An exposed isoleucine sits on a strand of the target, a DUF2187 domain-containing protein, with other hydrophobic side chains nearby and an acidic loop just beyond it. A helical minibinder of 68 residues is modelled against this surface. Every structure and outcome described here is a computed prediction, untested by experiment.

Target sequence: MKLSEKGSNQIAEGGLLLDLPTKNPKNPKKSIFKKGDTVLCSDVAGWKRDFIGNVNKVNDASAVIYITISEPEDDWNLKEHNYKCVVSFKNMRKV

Starting binder sequence: SEEEIEAEVERQMRALEELFRANGLPFGNEDLQNFFRSFVRRALRSGRSSERLIREPAESLVPVVAAQ

Predicted complex (target, then binder):
Amino acid sequence: MKLSEKGSNQIAEGGLLLDLPTKNPKNPKKSIFKKGDTVLCSDVAGWKRDFIGNVNKVNDASAVIYITISEPEDDWNLKEHNYKCVVSFKNMRKV
Amino acid sequence: SEEEIEAEVERQMRALEELFRANGLPFGNEDLQNFFRSFVRRALRSGRSSERLIREPAESLVPVVAAQ
Repeated sequence: MKLSEKGSNQIAEGGLLLDLPTKNPKNPKKSIFKKGDTVLCSDVAGWKRDFIGNVNKVNDASAVIYITISEPEDDWNLKEHNYKCVVSFKNMRKV
Repeated sequence: SEEEIEAEVERQMRALEELFRANGLPFGNEDLQNFFRSFVRRALRSGRSSERLIREPAESLVPVVAAQ
């Protein structure tokens, strides 16, 4: 039982909004991202600035991004992550 | 001065557009333009001033964008 799903609109019917995904698109942006796309990533947790990279793998709600352009403030983080980052679709857009 | 910075940002953006055009790449994406404007603006305010400011990062994009 998923009491926390759709918590913002969880009402008594409890089970009624019971994961009827047709009304809750998982990630409407998934259909526009594919391997090889170049994307701009913003507001990614742990990263200070925006960055640009390539989609290496597409997951259900995120993608593995190989970072190709970033700002010096994130150089330390690039090394820590071997130039890769998992980024939610909501934080990326095609360029 | 801020006016000088903004003028240089625009000059760098025109150079970037020429680089993309020379490689057959589109340059109308507003998010990409805004990213590079911020990139250049921040670099200039920190004292960086070279013709390689945009060219090196943009050149790393060219092979990848062309391959999409």

At the start, the binder's second and third helices meet over that isoleucine, target Ile69. Each design mutates the parent, meaning the best binder so far.

Carrying p.Phe35Asn, the binder is predicted to bind far worse than the parent. Phe35, on the binder's second helix, lies against target Leu40, Asp50, Phe51, Ile52 and Ile69. The variant has no reliable placement, but a small polar amide is probably poor cover for this mostly hydrophobic patch.

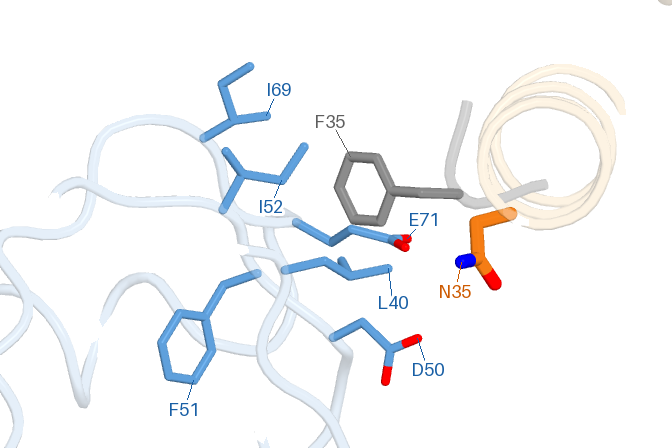
The p.Phe35Asn variant is overlaid on the parent's pose, with the old side chain gray, the new one orange and target residues, including Leu40, Ile52 and Ile69, blue. Throughout, dashed lines are the polar contacts of just the one model drawn; the text follows the consensus of the predictions, so the two can differ.

According to the prediction, the p.Leu32Val variant binds the target worse than the parent. Binder Leu32, a turn before Phe35, touches target Val95. Valine is shorter and less suited to a helix, either of which could matter, though its own contacts are uncertain.

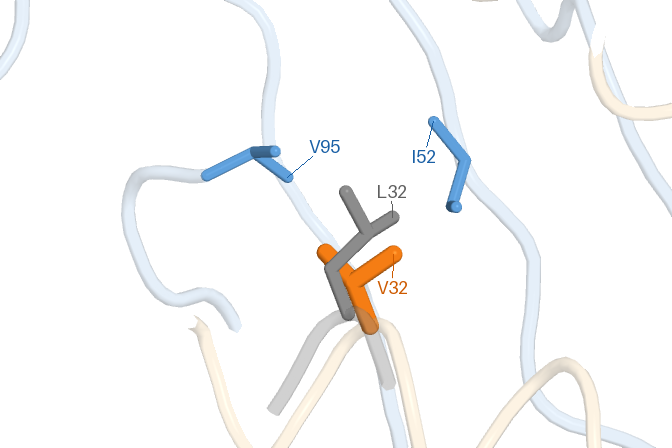
The p.Leu32Val site is shown with target Ile52 and Val95.

Introducing p.Asn29Leu/p.Phe39Leu/p.Leu61Pro greatly lowers the binder's predicted affinity. In the parent, loop residue Asn29 hydrogen-bonds to the backbone of target Lys94 and touches Val95, while binder Phe39 and Leu61 rest on target Glu71 and Ile69, respectively. The variant cannot be placed with confidence. A leucine side chain cannot make that hydrogen bond, and proline may disrupt the third helix, but the effects are not separable.

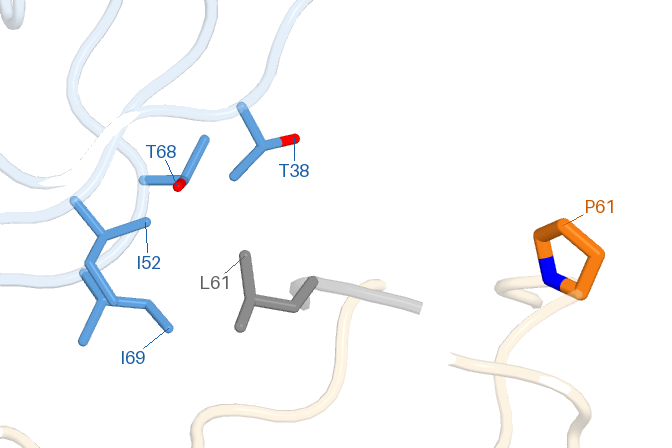
The p.Leu61Pro mutation is overlaid on the parent's pose near target Thr38, Ile52, Thr68 and Ile69.

The p.Phe35Arg mutation sharply weakens modelled binding. No dependable pose emerges. The likely difficulty is that a charged group replaces the ring over target Leu40, Ile52 and Ile69, whose side chains cannot compensate it for lost water.

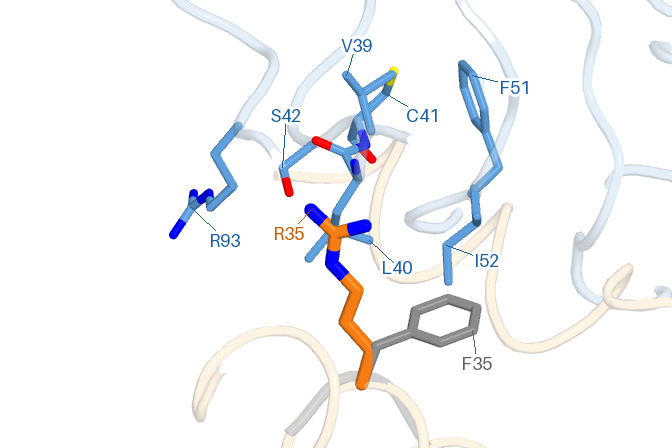
The p.Phe35Arg mutation is overlaid on the parent's pose beside target Leu40, Phe51, Ile52 and Arg93.

With p.Phe35Met, the binder is expected to bind far worse than the parent. Methionine keeps the position hydrophobic, yet this variant also lacks a convincing pose. The patch around target Ile52 seems to need the broad, rigid shape of the ring as well as its nonpolar character.

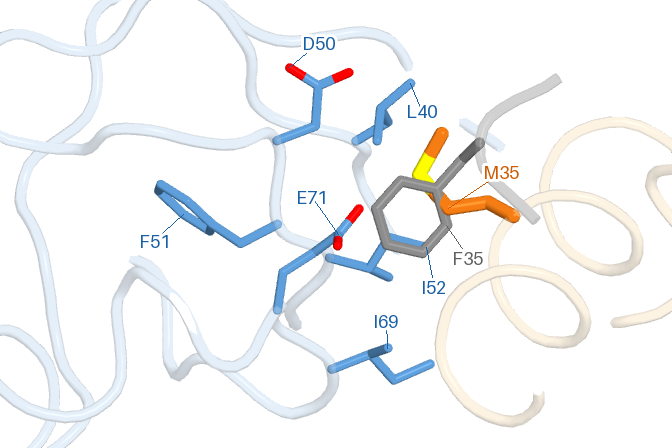
The p.Phe35Met site is shown with target Leu40, Phe51, Ile52 and Ile69.

The prediction has the p.Asp31Gly/p.Arg42Ile/p.Gln68Tyr variant binding far worse than the parent. On the binder's second helix, Asp31 forms a salt bridge with target Arg93, and Arg42 with target Glu71; the binder's terminal Gln68 only grazes target Gly36. The new contacts are unresolved. Removing both charge pairs is a plausible cost, but no single mutation can be blamed.

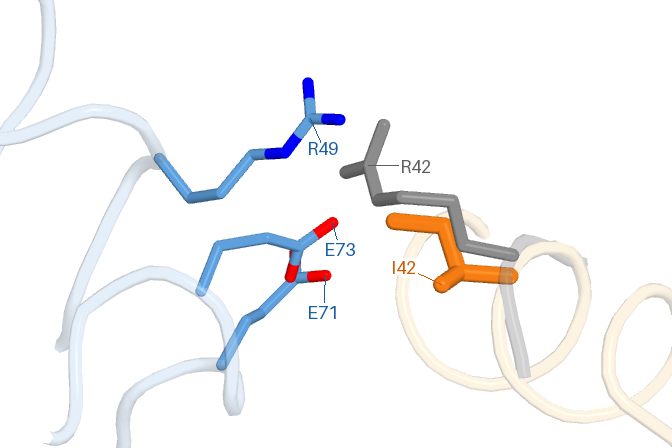
The p.Arg42Ile mutation is overlaid on the parent's pose near target Arg49, Glu71 and Glu73.

Introducing p.Asp31Arg lowers the binder's computed affinity. The aspartate that pairs with target Arg93 gives way to a positive side chain. Repulsion in place of attraction would explain the result, although the variant's pose is too uncertain to confirm it. The starting binder remains the parent.

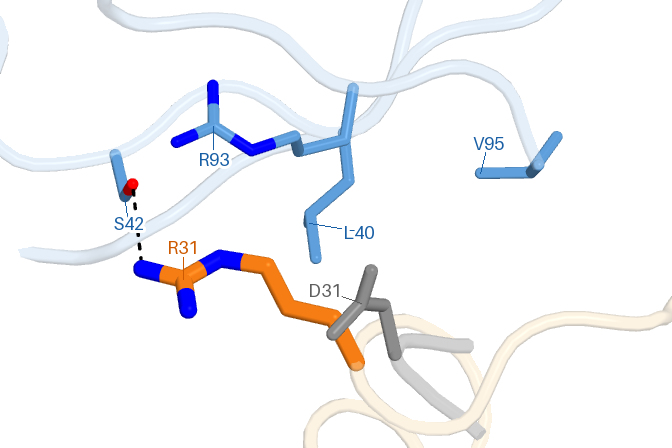
The p.Asp31Arg site is shown with target Leu40, Ser42, Arg93 and Val95.

Together, p.Ala43Asn/p.Ser60Arg/p.Val65Leu greatly strengthen predicted binding. On the binder's third helix, Ser60 only brushes target Thr68 and Ile69, whereas the longer Arg60 hydrogen-bonds to the Thr68 backbone. Binder Leu65 rests on target Thr38, as valine does, and binder Asn43 just reaches target Pro72, where alanine has no lasting contact. The binder's unchanged Gln68 also gains a hydrogen bond to target Thr38. The added hydrogen bonds probably help, though the gain belongs to the set as a whole. All three mutations are carried forward in the new parent.

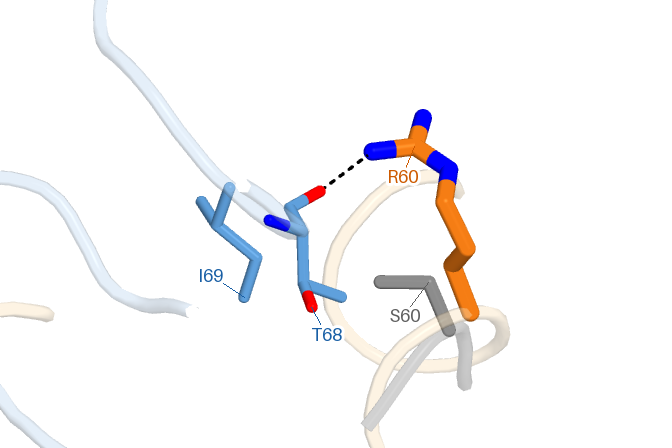
The p.Ser60Arg site is shown with target Thr68 and Ile69.

Carrying p.Gln68Tyr, the binder is modelled as binding far worse than this parent. Gln68 hydrogen-bonds to target Thr38 and the backbone of Gly36, while tyrosine makes no persistent contact. The glutamine appears to fasten the end of the binder in a way that the bulkier, stiffer phenol cannot.

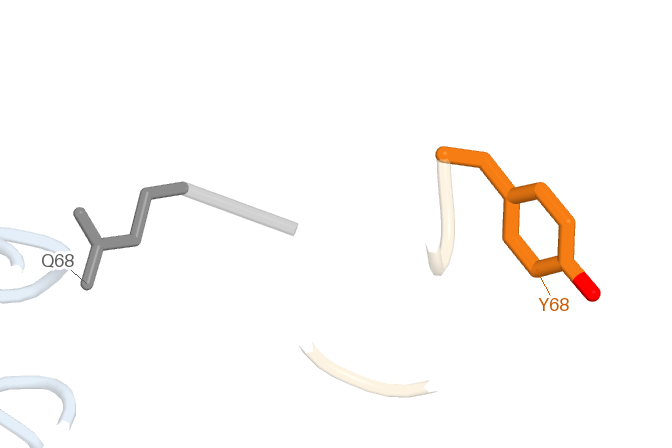
The p.Gln68Tyr site is shown with the parent overlaid on the variant's pose and no target residue near enough to draw.

By prediction, the p.Asp31Tyr/p.Leu32Ile/p.Phe39Tyr variant binds worse than the parent. Binder Tyr31 spreads over target Leu40, Arg93 and Val95 but gives up the salt bridge. Binder Ile32 and Tyr39 retain the contacts with target Val95 and Glu71, while binder Phe36 loses touch with target Ile69. The extra packing apparently does not repay these losses, though each mutation's share is unknown.

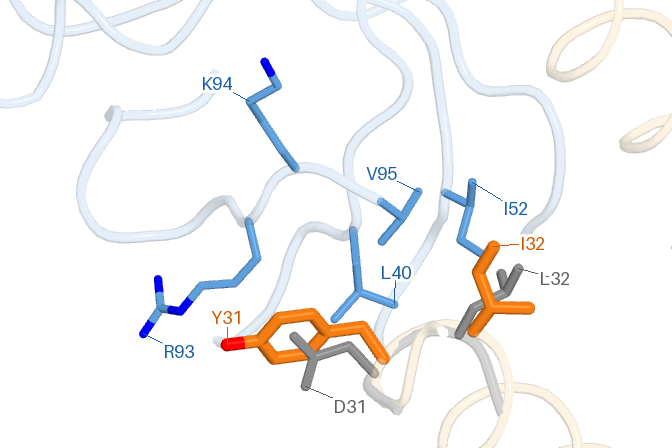
The p.Asp31Tyr/p.Leu32Ile sites are shown with target Leu40, Ile52, Arg93 and Val95.

Introducing p.Ser1Gly/p.Ile54Val/p.Pro57Phe reduces the expected affinity. Binder positions 1 and 54 have no regular contact with the target before or after. On the third helix, Phe57 meets target Ile69 as proline does; binder Arg60 gains contact with that isoleucine and binder Phe36 loses it. The large ring may crowd this junction, although Val54 could also alter the binder's own packing.

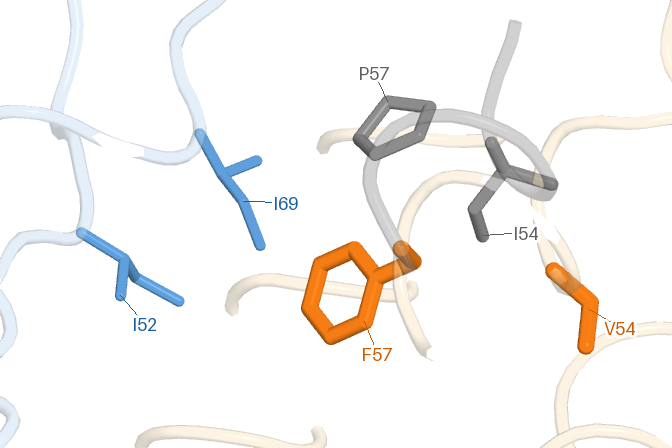
The p.Ile54Val/p.Pro57Phe sites are shown with target Ile52 and Ile69.

The p.Asn29Ser/p.Arg42Lys/p.Leu65Val combination severely weakens computed binding. In the parent, Asn29 touches target Val95, Arg42 pairs with target Glu71, and Leu65 covers target Thr38. Each replacement is smaller but chemically similar, so reach may matter. Without a trustworthy pose, the contacts do not explain so large a loss.

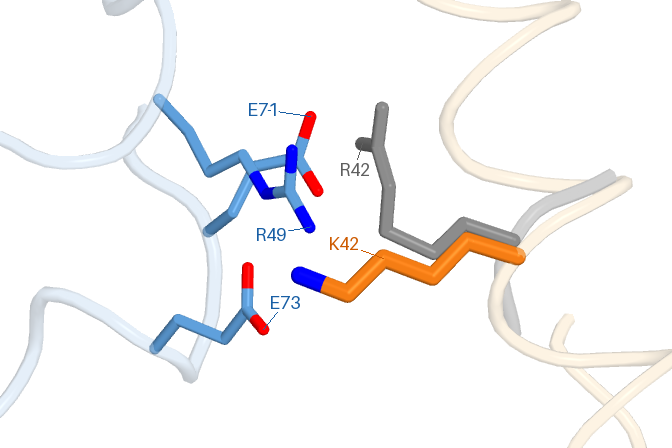
The p.Arg42Lys mutation is overlaid on the parent's pose near target Arg49, Glu71 and Glu73.

Carrying p.Phe35Arg on this newer background, the binder is again predicted to bind far worse than the parent. Here the ring covers target Leu40, Asp50, Ile52 and Ile69, and the arginine variant finds no settled placement. The hydrogen bonds gained elsewhere seem unable to make up for a charge in the hydrophobic centre.

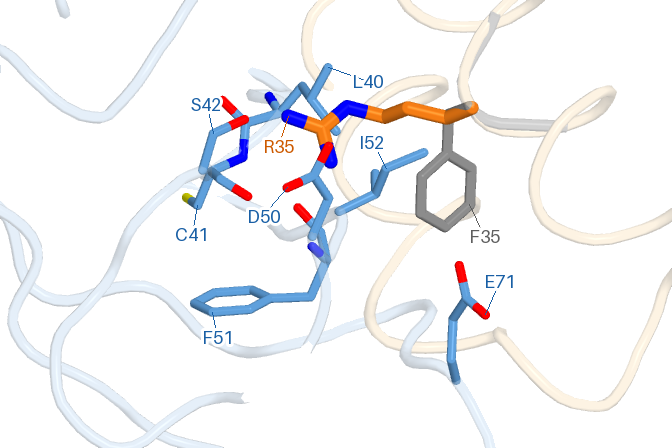
The p.Phe35Arg mutation is overlaid on the parent's pose beside target Leu40, Asp50, Phe51 and Ile52.

According to the prediction, the p.Pro57Ala variant binds better than the parent. Alanine keeps the contact with target Ile69, and binder Leu32 now also reaches target Ile52. Alanine restores the backbone NH that proline lacks without adding the bulk of phenylalanine, which may let the helices seat more comfortably. This design becomes the parent.

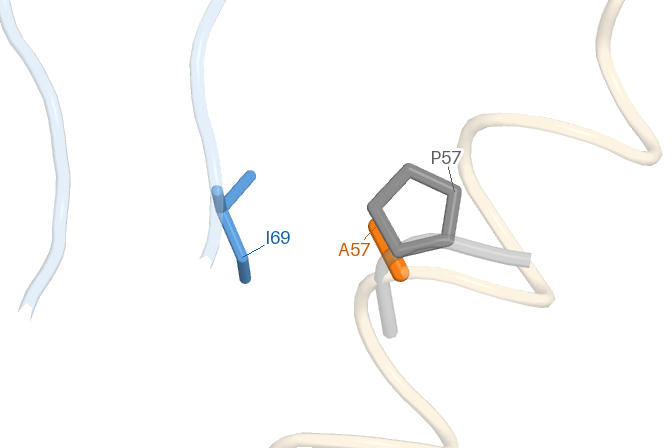
The p.Pro57Ala site is shown with target Ile69.

Introducing p.Arg42His raises the binder's predicted affinity. Arg42 forms a salt bridge with target Glu71 but also lies against the positive target Arg49. His42 still touches Arg49 and hydrogen-bonds to target Glu73. Its neighbours adjust too: binder Asn43 hydrogen-bonds to target Glu71, binder Arg48 forms a salt bridge with target Glu73, and binder Phe39 exchanges contact with target Pro72 for Ile69.

A mostly neutral histidine plausibly relieves the repulsion while still engaging the acidic loop. Lysine keeps the charge and the isoleucine side chain cannot hydrogen-bond, which fits this reading, though neither is tested alone. His42 is carried forward.

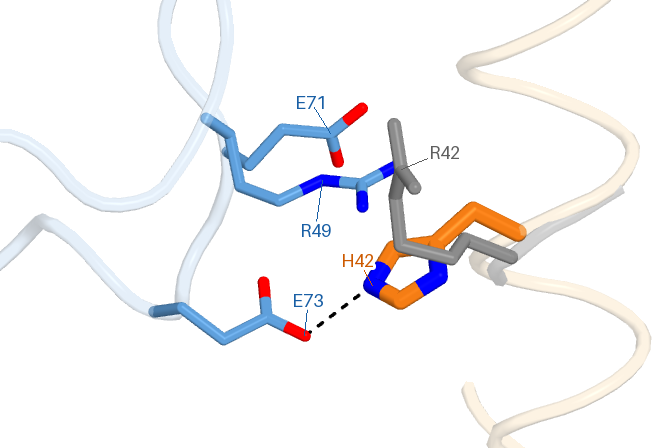
The p.Arg42His site is shown with target Arg49, Glu71 and Glu73.

The p.Asp31Trp/p.Leu32Phe/p.Arg48Leu mutations greatly weaken modelled binding. They remove the side chains that form salt bridges with target Arg93 and Glu73, and enlarge the one lying on target Ile52 and Val95. Lost charge pairing and crowding are both possible causes, but the variant's position on the target is undetermined.

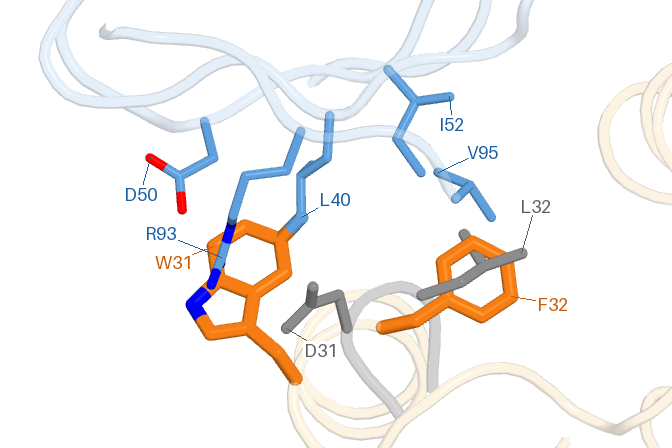
The p.Asp31Trp/p.Leu32Phe sites are shown with target Leu40, Ile52, Arg93 and Val95.

With p.Asn29Glu/p.Asp31Leu/p.Arg48Leu, the binder is expected to bind worse than the parent. Its loop residues Glu29 and Leu48 make no sustained contact, giving up the bonds to the target's Lys94 backbone and Glu73. Binder Leu31 touches target Leu40 and Arg93 without a salt bridge. Among other shifts, binder Ser38 gains a hydrogen bond to target Arg49, while binder Asn43 loses its bond to target Glu71. The new contacts seem insufficient to replace the polar ones lost, and the parent stands.

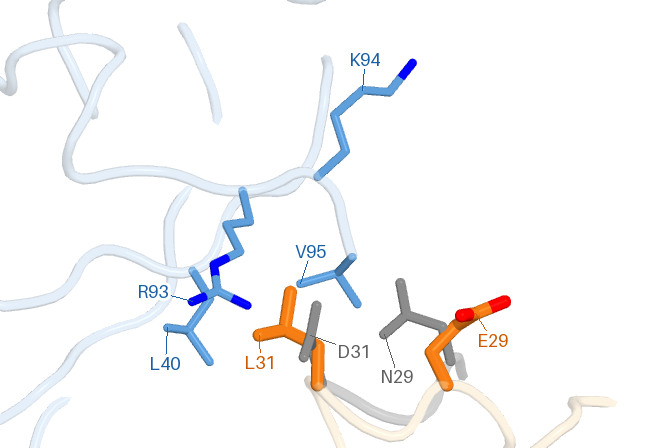
The p.Asn29Glu/p.Asp31Leu sites are shown with target Leu40, Arg93, Lys94 and Val95.

The best design overall carries p.Arg42His/p.Ala43Asn/p.Pro57Ala/p.Ser60Arg/p.Val65Leu. It is predicted to bind far better than the starting binder, with a confidently modelled interface.

Final binder sequence: SEEEIEAEVERQMRALEELFRANGLPFGNEDLQNFFRSFVRHNLRSGRSSERLIREAAERLVPVLAAQ

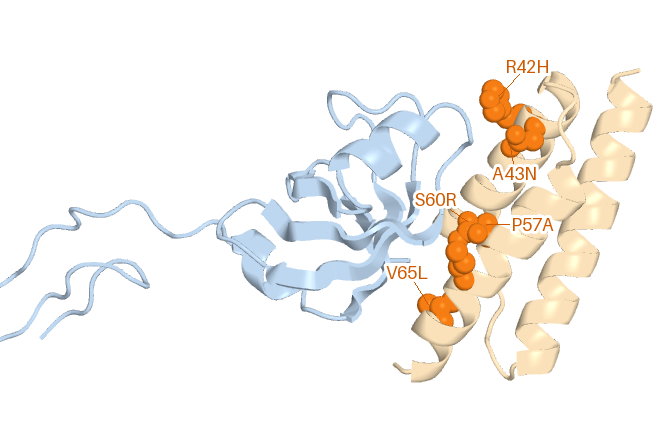
The whole final complex is shown with the target pale blue, the binder pale orange and the side chains that differ from the start as orange spheres.

For this target, the predictions favor a hydrophobic centre with a closely matched polar rim. Binder Phe35 covers target Leu40, Ile52 and Ile69, supported by binder Leu32, Phe39, Leu61 and a small, helix-friendly Ala57. On one side, they favor an acidic binder residue 31 facing target Arg93, with binder Asn29 at the target's Lys94 backbone. At the acidic loop, they prefer histidine to arginine at binder position 42, with binder Asn43 and Arg48 meeting target Glu71 and Glu73. Binder Arg60 reaches the backbone of target Thr68, and binder Leu65 and Gln68 hold the edge at target Thr38. The support for positions 29, 39, 43, 48, 60, 61 and 65 comes only from contacts and combined mutations.

The predictions argue against replacing binder Phe35, even with hydrophobic methionine, and against shortening Leu32 to valine, reversing the charge of Asp31 or trading the hydrogen bonds of Gln68 for a tyrosine ring. They also disfavor designs that swap the rim's salt bridges for hydrophobic bulk.